Side-chain changes in a nanobody against YtkD

Target, the 8-oxo-dGTP diphosphatase YtkD: MEFHDHAGNKVVLTLNDQPDSDNKHVLIITNYNGKYLLTHNKFRGVEFPGGKVEQEETSLEAAKRELYEETGGIIDTIRYIGTYTVYAEKPFKKDVYYAQIKHIEEQDDYMETNGPVIVTTLDEVAESDKSFILKDDCVNYIVERLQKDGEYDVQ

Starting nanobody, numbered sequentially along its chain: EVQLVESGGGLVQPGGSLRLSCAASGFTLDDVIIGWFRQAPGQEREFVAAIRTSNGITDYSDSAEGRFTISRDNAKNTVYLQMNSLKPEDTGVYFCAREDLATGLAEYDVWGQGTQVTVSS

Modelled complex:
Amino acid sequence: MEFHDHAGNKVVLTLNDQPDSDNKHVLIITNYNGKYLLTHNKFRGVEFPGGKVEQEETSLEAAKRELYEETGGIIDTIRYIGTYTVYAEKPFKKDVYYAQIKHIEEQDDYMETNGPVIVTTLDEVAESDKSFILKDDCVNYIVERLQKDGEYDVQ
Amino acid sequence: EVQLVESGGGLVQPGGSLRLSCAASGFTLDDVIIGWFRQAPGQEREFVAAIRTSNGITDYSDSAEGRFTISRDNAKNTVYLQMNSLKPEDTGVYFCAREDLATGLAEYDVWGQGTQVTVSS
Repeated sequence: MEFHDHAGNKVVLTLNDQPDSDNKHVLIITNYNGKYLLTHNKFRGVEFPGGKVEQEETSLEAAKRELYEETGGIIDTIRYIGTYTVYAEKPFKKDVYYAQIKHIEEQDDYMETNGPVIVTTLDEVAESDKSFILKDDCVNYIVERLQKDGEYDVQ
Repeated sequence: EVQLVESGGGLVQPGGSLRLSCAASGFTLDDVIIGWFRQAPGQEREFVAAIRTSNGITDYSDSAEGRFTISRDNAKNTVYLQMNSLKPEDTGVYFCAREDLATGLAEYDVWGQGTQVTVSS
């Protein structure tokens, strides 16, 4: 699947059965009781949780850690969706996961974010608050696919 | 040729002030995040403050809040860290770094060489 990001770079989504060990970033598409569990990044705005894979950490471990740090979300189930490859001048890749959230623990500090934002539809996020990640065509394609599969209460 | 160069470090007595500068070259401060980090010997690098250059939104660590002020001068392609009420525990090498918002990776991709700040009586 081919897309373009907000900077005009070609994006390729590769649906696959396992993470690539060379991918150094994760993105987590979230489901909390049929709703979206987002985070308010202090600088970018409202978006799905994500971040860098740390040294000695697997991609899956990073996904669980970033989700918890940014939202307090505790995972019920998690599965790999695929690889999000950006063909910028220096190409980079993200591992994309889909997670169903069991419950949310309130935190004193959400690190790079101001904590969780729970919405029934993505359109509930004010346009001025949406990060470019939340507006991304490839991310929207993944969300639409999940919506068609009946994962969310409202489409 | 994208670079960040820190300056303004030095020796200061407790309670004193310093103003650090982070000069950017090879890119403009149109819409990036510039952060300040510090590292004491034997310690991990820790976050101090950050600013989004397009709109001036800032974030501070608990230790910096109320004492330090981050600011930008986009015309001079420079970000500043005003450090007031300095304490010995503020001693360390101060680095500035850039997060390029265009990638969405939430990581700092350009680091300066650092400038030494020493707070000692």

All structures and binding outcomes here are computed predictions, with no affinity measurements behind them.

Candidate 1. L105T, in CDR3, left predicted affinity about the same. Leucine had rested against target H25 and F92, whereas the shorter threonine kept H25 and exchanged F92 for G51. Binder T103 and G104 gained backbone hydrogen bonds to target K94 and R44, respectively, and binder A106 met target E112. These gains may have offset the lost aromatic contact. The starting design remained the running best.

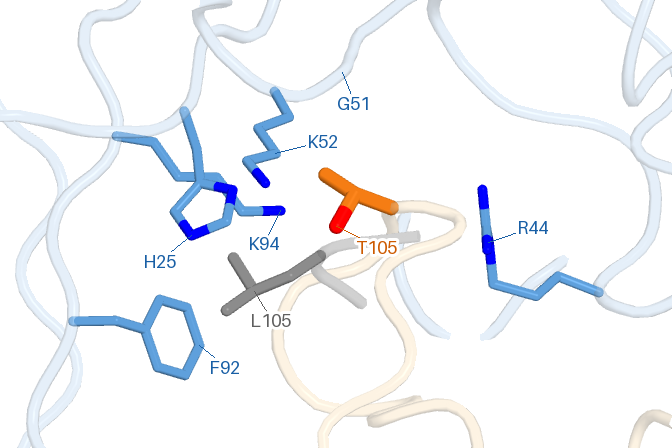
L105T near target H25, G51 and F92, with the old side chain in gray, the new one in orange and target residues in blue. In every panel, a dashed line is a polar contact in that particular model; the text goes by what most predictions agree on, which may be fewer bonds.

Candidate 2. A102V, in CDR3, made no appreciable difference to predicted affinity. Alanine had formed a backbone hydrogen bond to target H6. Valine lacked that bond and only grazed target H6, N9, A88, F92 and F132, so its extra methyl groups apparently found no firm seat. Alanine was retained.

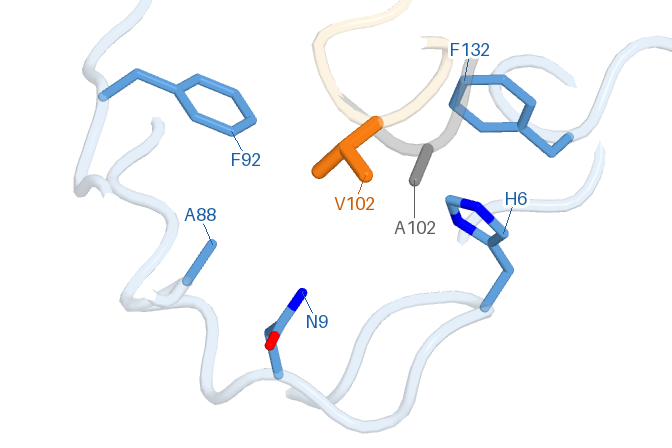
A102V among target H6, N9, A88, F92 and F132.

Candidate 3. With L29S, in CDR1, predicted affinity was essentially unchanged. Neither leucine nor serine made a lasting contact with the target, which probably explains why a small polar side chain could replace a hydrophobic one. The change was not carried forward.

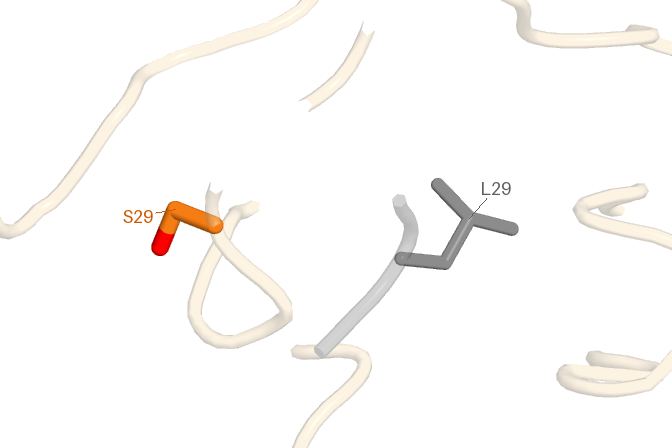
L29S, with the earlier binder overlaid on the new pose and no target residue near enough to draw.

Candidate 4. L101W, in CDR3, was expected to reduce affinity. Leucine had lain against target R44, but the tryptophan variant could not be placed reliably on the target. The large indole ring may not have fitted, although there were no dependable new contacts to confirm this. The running best stood.

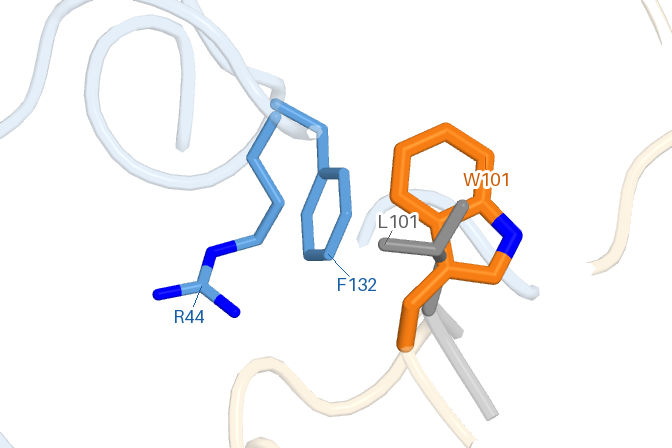
L101W beside target R44 and F132.

Candidate 5. T103L, in CDR3, had little effect on predicted affinity. Both side chains leaned on target F92, while binder D59 lost its packing against target K42. A more hydrophobic residue beside the phenyl ring thus brought no evident net benefit, and threonine stayed.

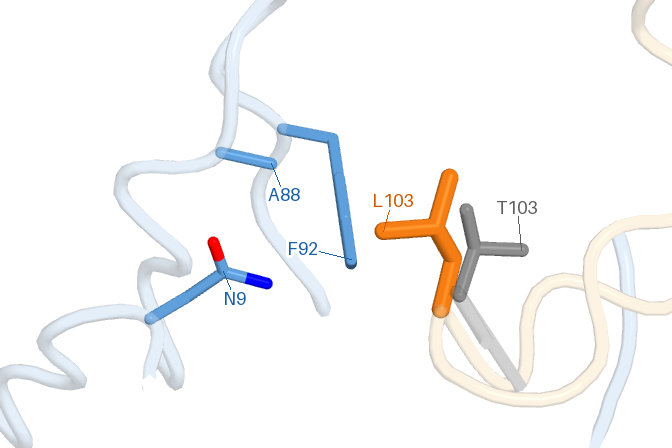
T103L near target N9, A88 and F92.

Candidate 6. For R52Y, in CDR2, predicted affinity was lower. Arginine had held target F43 in two ways, by packing against it and by hydrogen bonding to its backbone. The variant gave no trustworthy binding pose, so it could only be inferred that a rigid ring was a poor substitute for a long, flexible hydrogen-bond donor. The change was dropped.

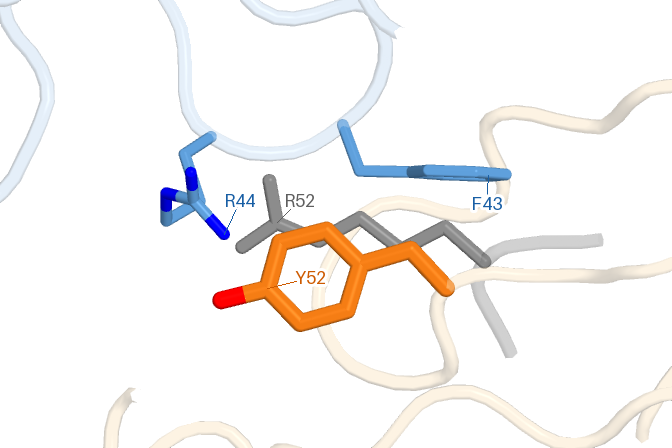
R52Y beside target F43 and R44.

Candidate 7. L101I, in CDR3, was expected to enhance affinity. Isoleucine preserved leucine's contact with target R44 and added one with target F43. The two side chains are the same size, but isoleucine branches closer to the backbone. Together with the tryptophan result, this suggested that shape served the position better than bulk. The L101I design became the running best.

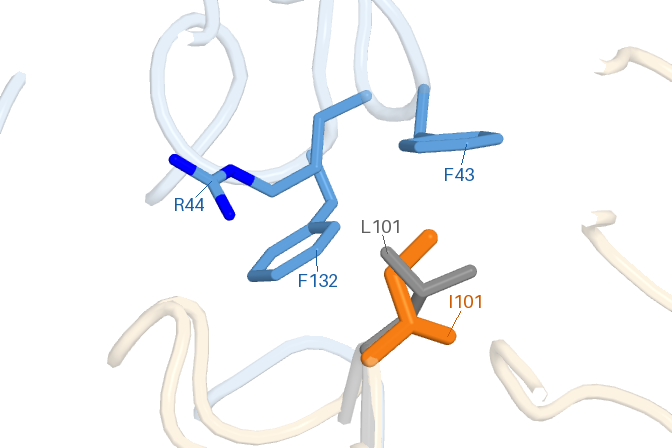
L101I with target F43, R44 and F132.

Candidate 8. With A50V, in CDR2, predicted affinity was far lower. Alanine's methyl group had sat against target F43, which binder I33, R52, I57 and D59 also surrounded. The valine variant had no reliably modelled position on the target. Plausibly, two more methyl groups took up space that the phenyl ring needed. Alanine was kept.

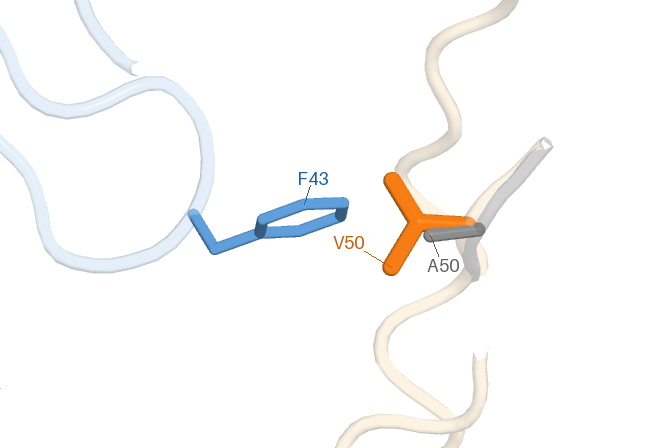
A50V beside target F43, with the variant overlaid on the earlier design's pose.

Candidate 9. R52Y, in CDR2, now made alongside I101, was expected to reduce affinity. This time the contacts could be read: tyrosine still pressed against target F43, but arginine's hydrogen bond to the F43 backbone was gone. That loss offered a likely explanation for both tests of this change, and arginine remained.

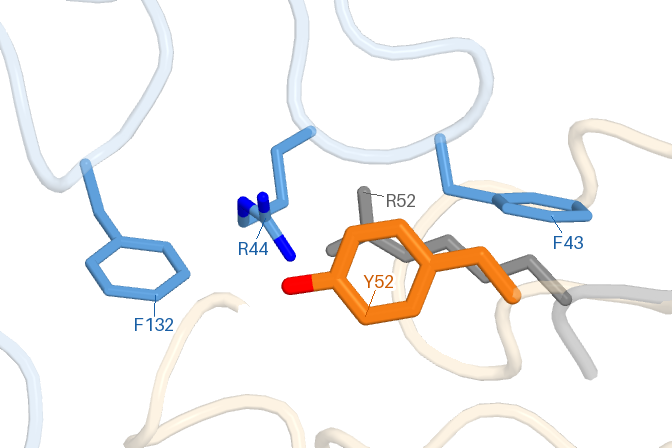
R52Y near target F43, R44 and F132.

Candidate 10. I33L, in CDR1, left predicted affinity roughly level with the running best. Leucine met target F43 just as isoleucine had. This side of the ring seemed to accept either branching pattern, unlike binder position 101. The change was not adopted.

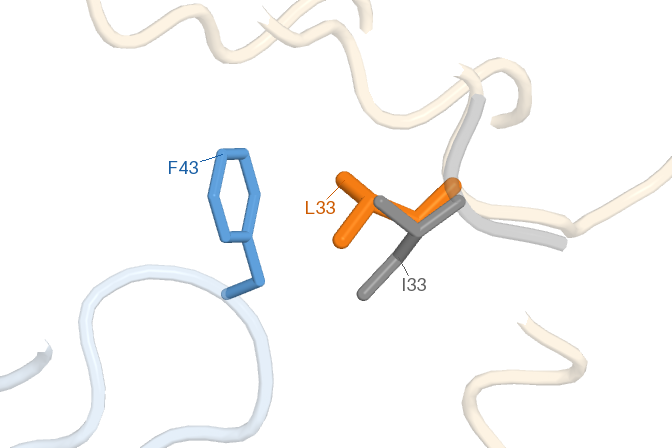
I33L beside target F43.

Candidate 11. T103Y, in CDR3, lowered predicted affinity. Tyrosine maintained threonine's contact with target F92 and also reached target A88, so the contacts alone did not explain the decline. Since leucine had been tolerated earlier, the larger, stiffer ring may have been awkward for the loop to accommodate. Threonine was retained.

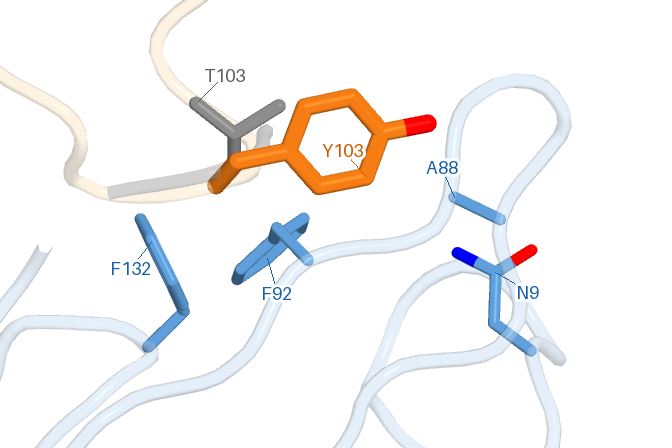
T103Y among target N9, A88, F92 and F132.

Candidate 12. A50D, in CDR2, was expected to reduce affinity. Where alanine had touched target F43, aspartate instead packed against target K90 and formed a salt bridge with it, in a different binding pose. Like valine, aspartate was probably too large for the space beside F43, and its charge would be costly to bury there. The new salt bridge did not appear to compensate, and the change was discarded.

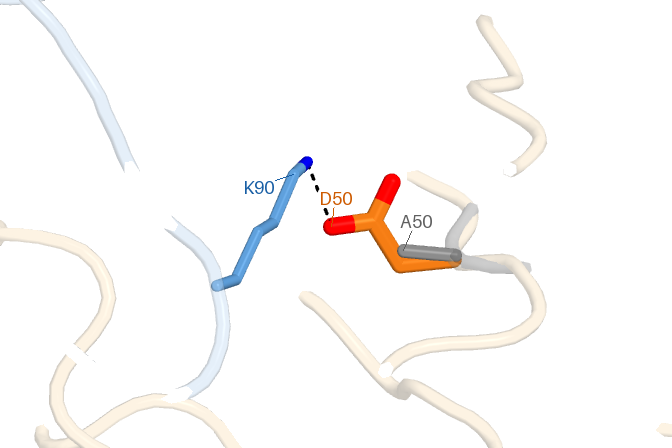
A50D with target K90, the earlier binder overlaid on the new pose.

Candidate 13. For G104L, in CDR3, predicted affinity was higher. Glycine had only skimmed target R44, K94, F132 and I133. Leucine nestled among target D5, Y84, V86, F92, I133 and D136, and made a backbone hydrogen bond to K94. It appeared to fill a largely hydrophobic hollow that glycine, lacking a side chain, had left empty. Neighboring contacts shifted too: binder I101 and A102 gained target F132, and binder A106 gained target R44. In exchange, binder I101, T103 and E107 lost packing against target F43, F92 and K52, respectively. G104L joined L101I in the running best.

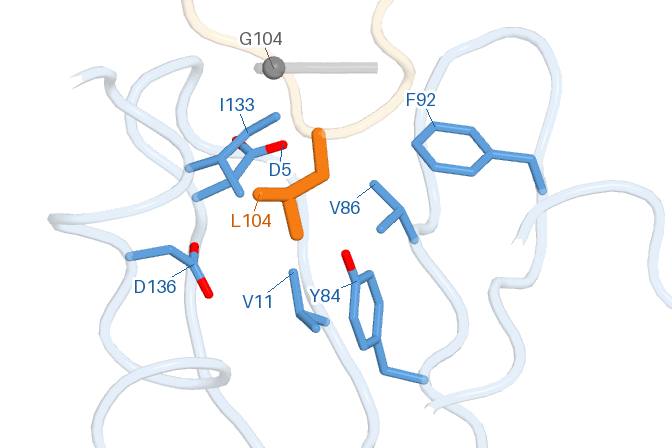
G104L among target D5, Y84, V86, F92, I133 and D136, with the earlier binder overlaid on the new pose.

Candidate 14. I51M, in CDR2, raised predicted affinity. Methionine, like isoleucine, made only glancing contact with target F43, and binder A102 lost its packing against target F132. These contacts did not account for the gain. A subtle adjustment of CDR2 between binder A50 and R52 was one possibility. I51M was carried forward with L101I and G104L.

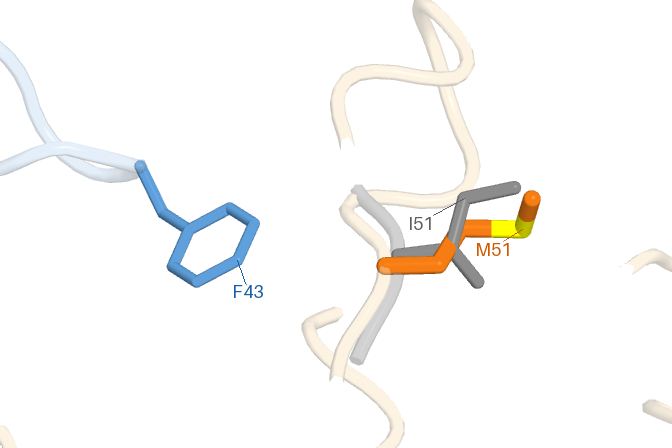
I51M near target F43.

Candidate 15. A106G, in CDR3, was expected to reduce affinity sharply. Alanine had rested on target R44, which glycine scarcely reached. Binder L104 gained target F132 but lost V86 and F92, and binder A102 lost target A7. Removing the methyl group probably both weakened a direct contact and made the loop more flexible, partly unseating L104. The change was rejected.

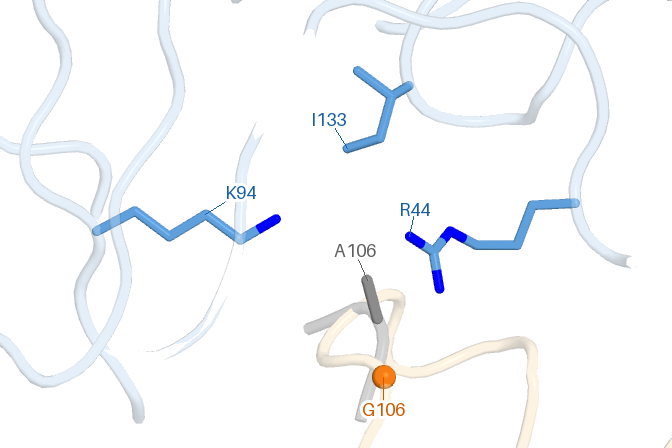
A106G with target R44, K94 and I133.

The best design overall combined I51M, L101I and G104L. Its predicted affinity was far higher than that of the starting nanobody, and its interface was modelled with confidence.

Final nanobody: EVQLVESGGGLVQPGGSLRLSCAASGFTLDDVIIGWFRQAPGQEREFVAAMRTSNGITDYSDSAEGRFTISRDNAKNTVYLQMNSLKPEDTGVYFCAREDIATLLAEYDVWGQGTQVTVSS

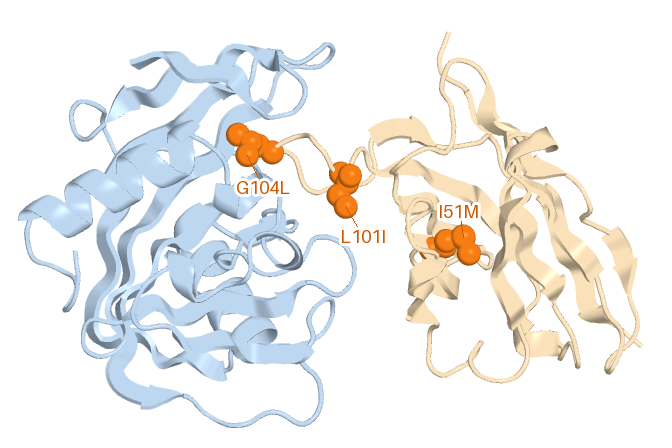
The whole final complex, with the target in pale blue, the binder in pale orange and the side chains from I51M, L101I and G104L as orange spheres.

The predictions favored a binder that enclosed target F43 with I33, A50, R52, I57 and D59. Position 50 did best with a small alanine, and position 52 with an arginine able to hydrogen bond to the target backbone. Position 33 accepted isoleucine or leucine, while methionine was preferred at 51 for reasons the contacts left open. Binder D59 and E99 formed salt bridges with target K42 and R44, and binder E107 hydrogen bonded to target H25, although these three acidic residues were never varied.

In CDR3, the predictions favored aliphatic side chains of suitable shape: isoleucine at 101 against target R44 and F132, leucine at 104 among target Y84, V86, F92 and I133, and alanine at 106 against target R44. The changes to avoid, on the same computed evidence, were valine or aspartate at 50, tyrosine at 52, large aromatic rings at 101 or 103, and glycine at 106.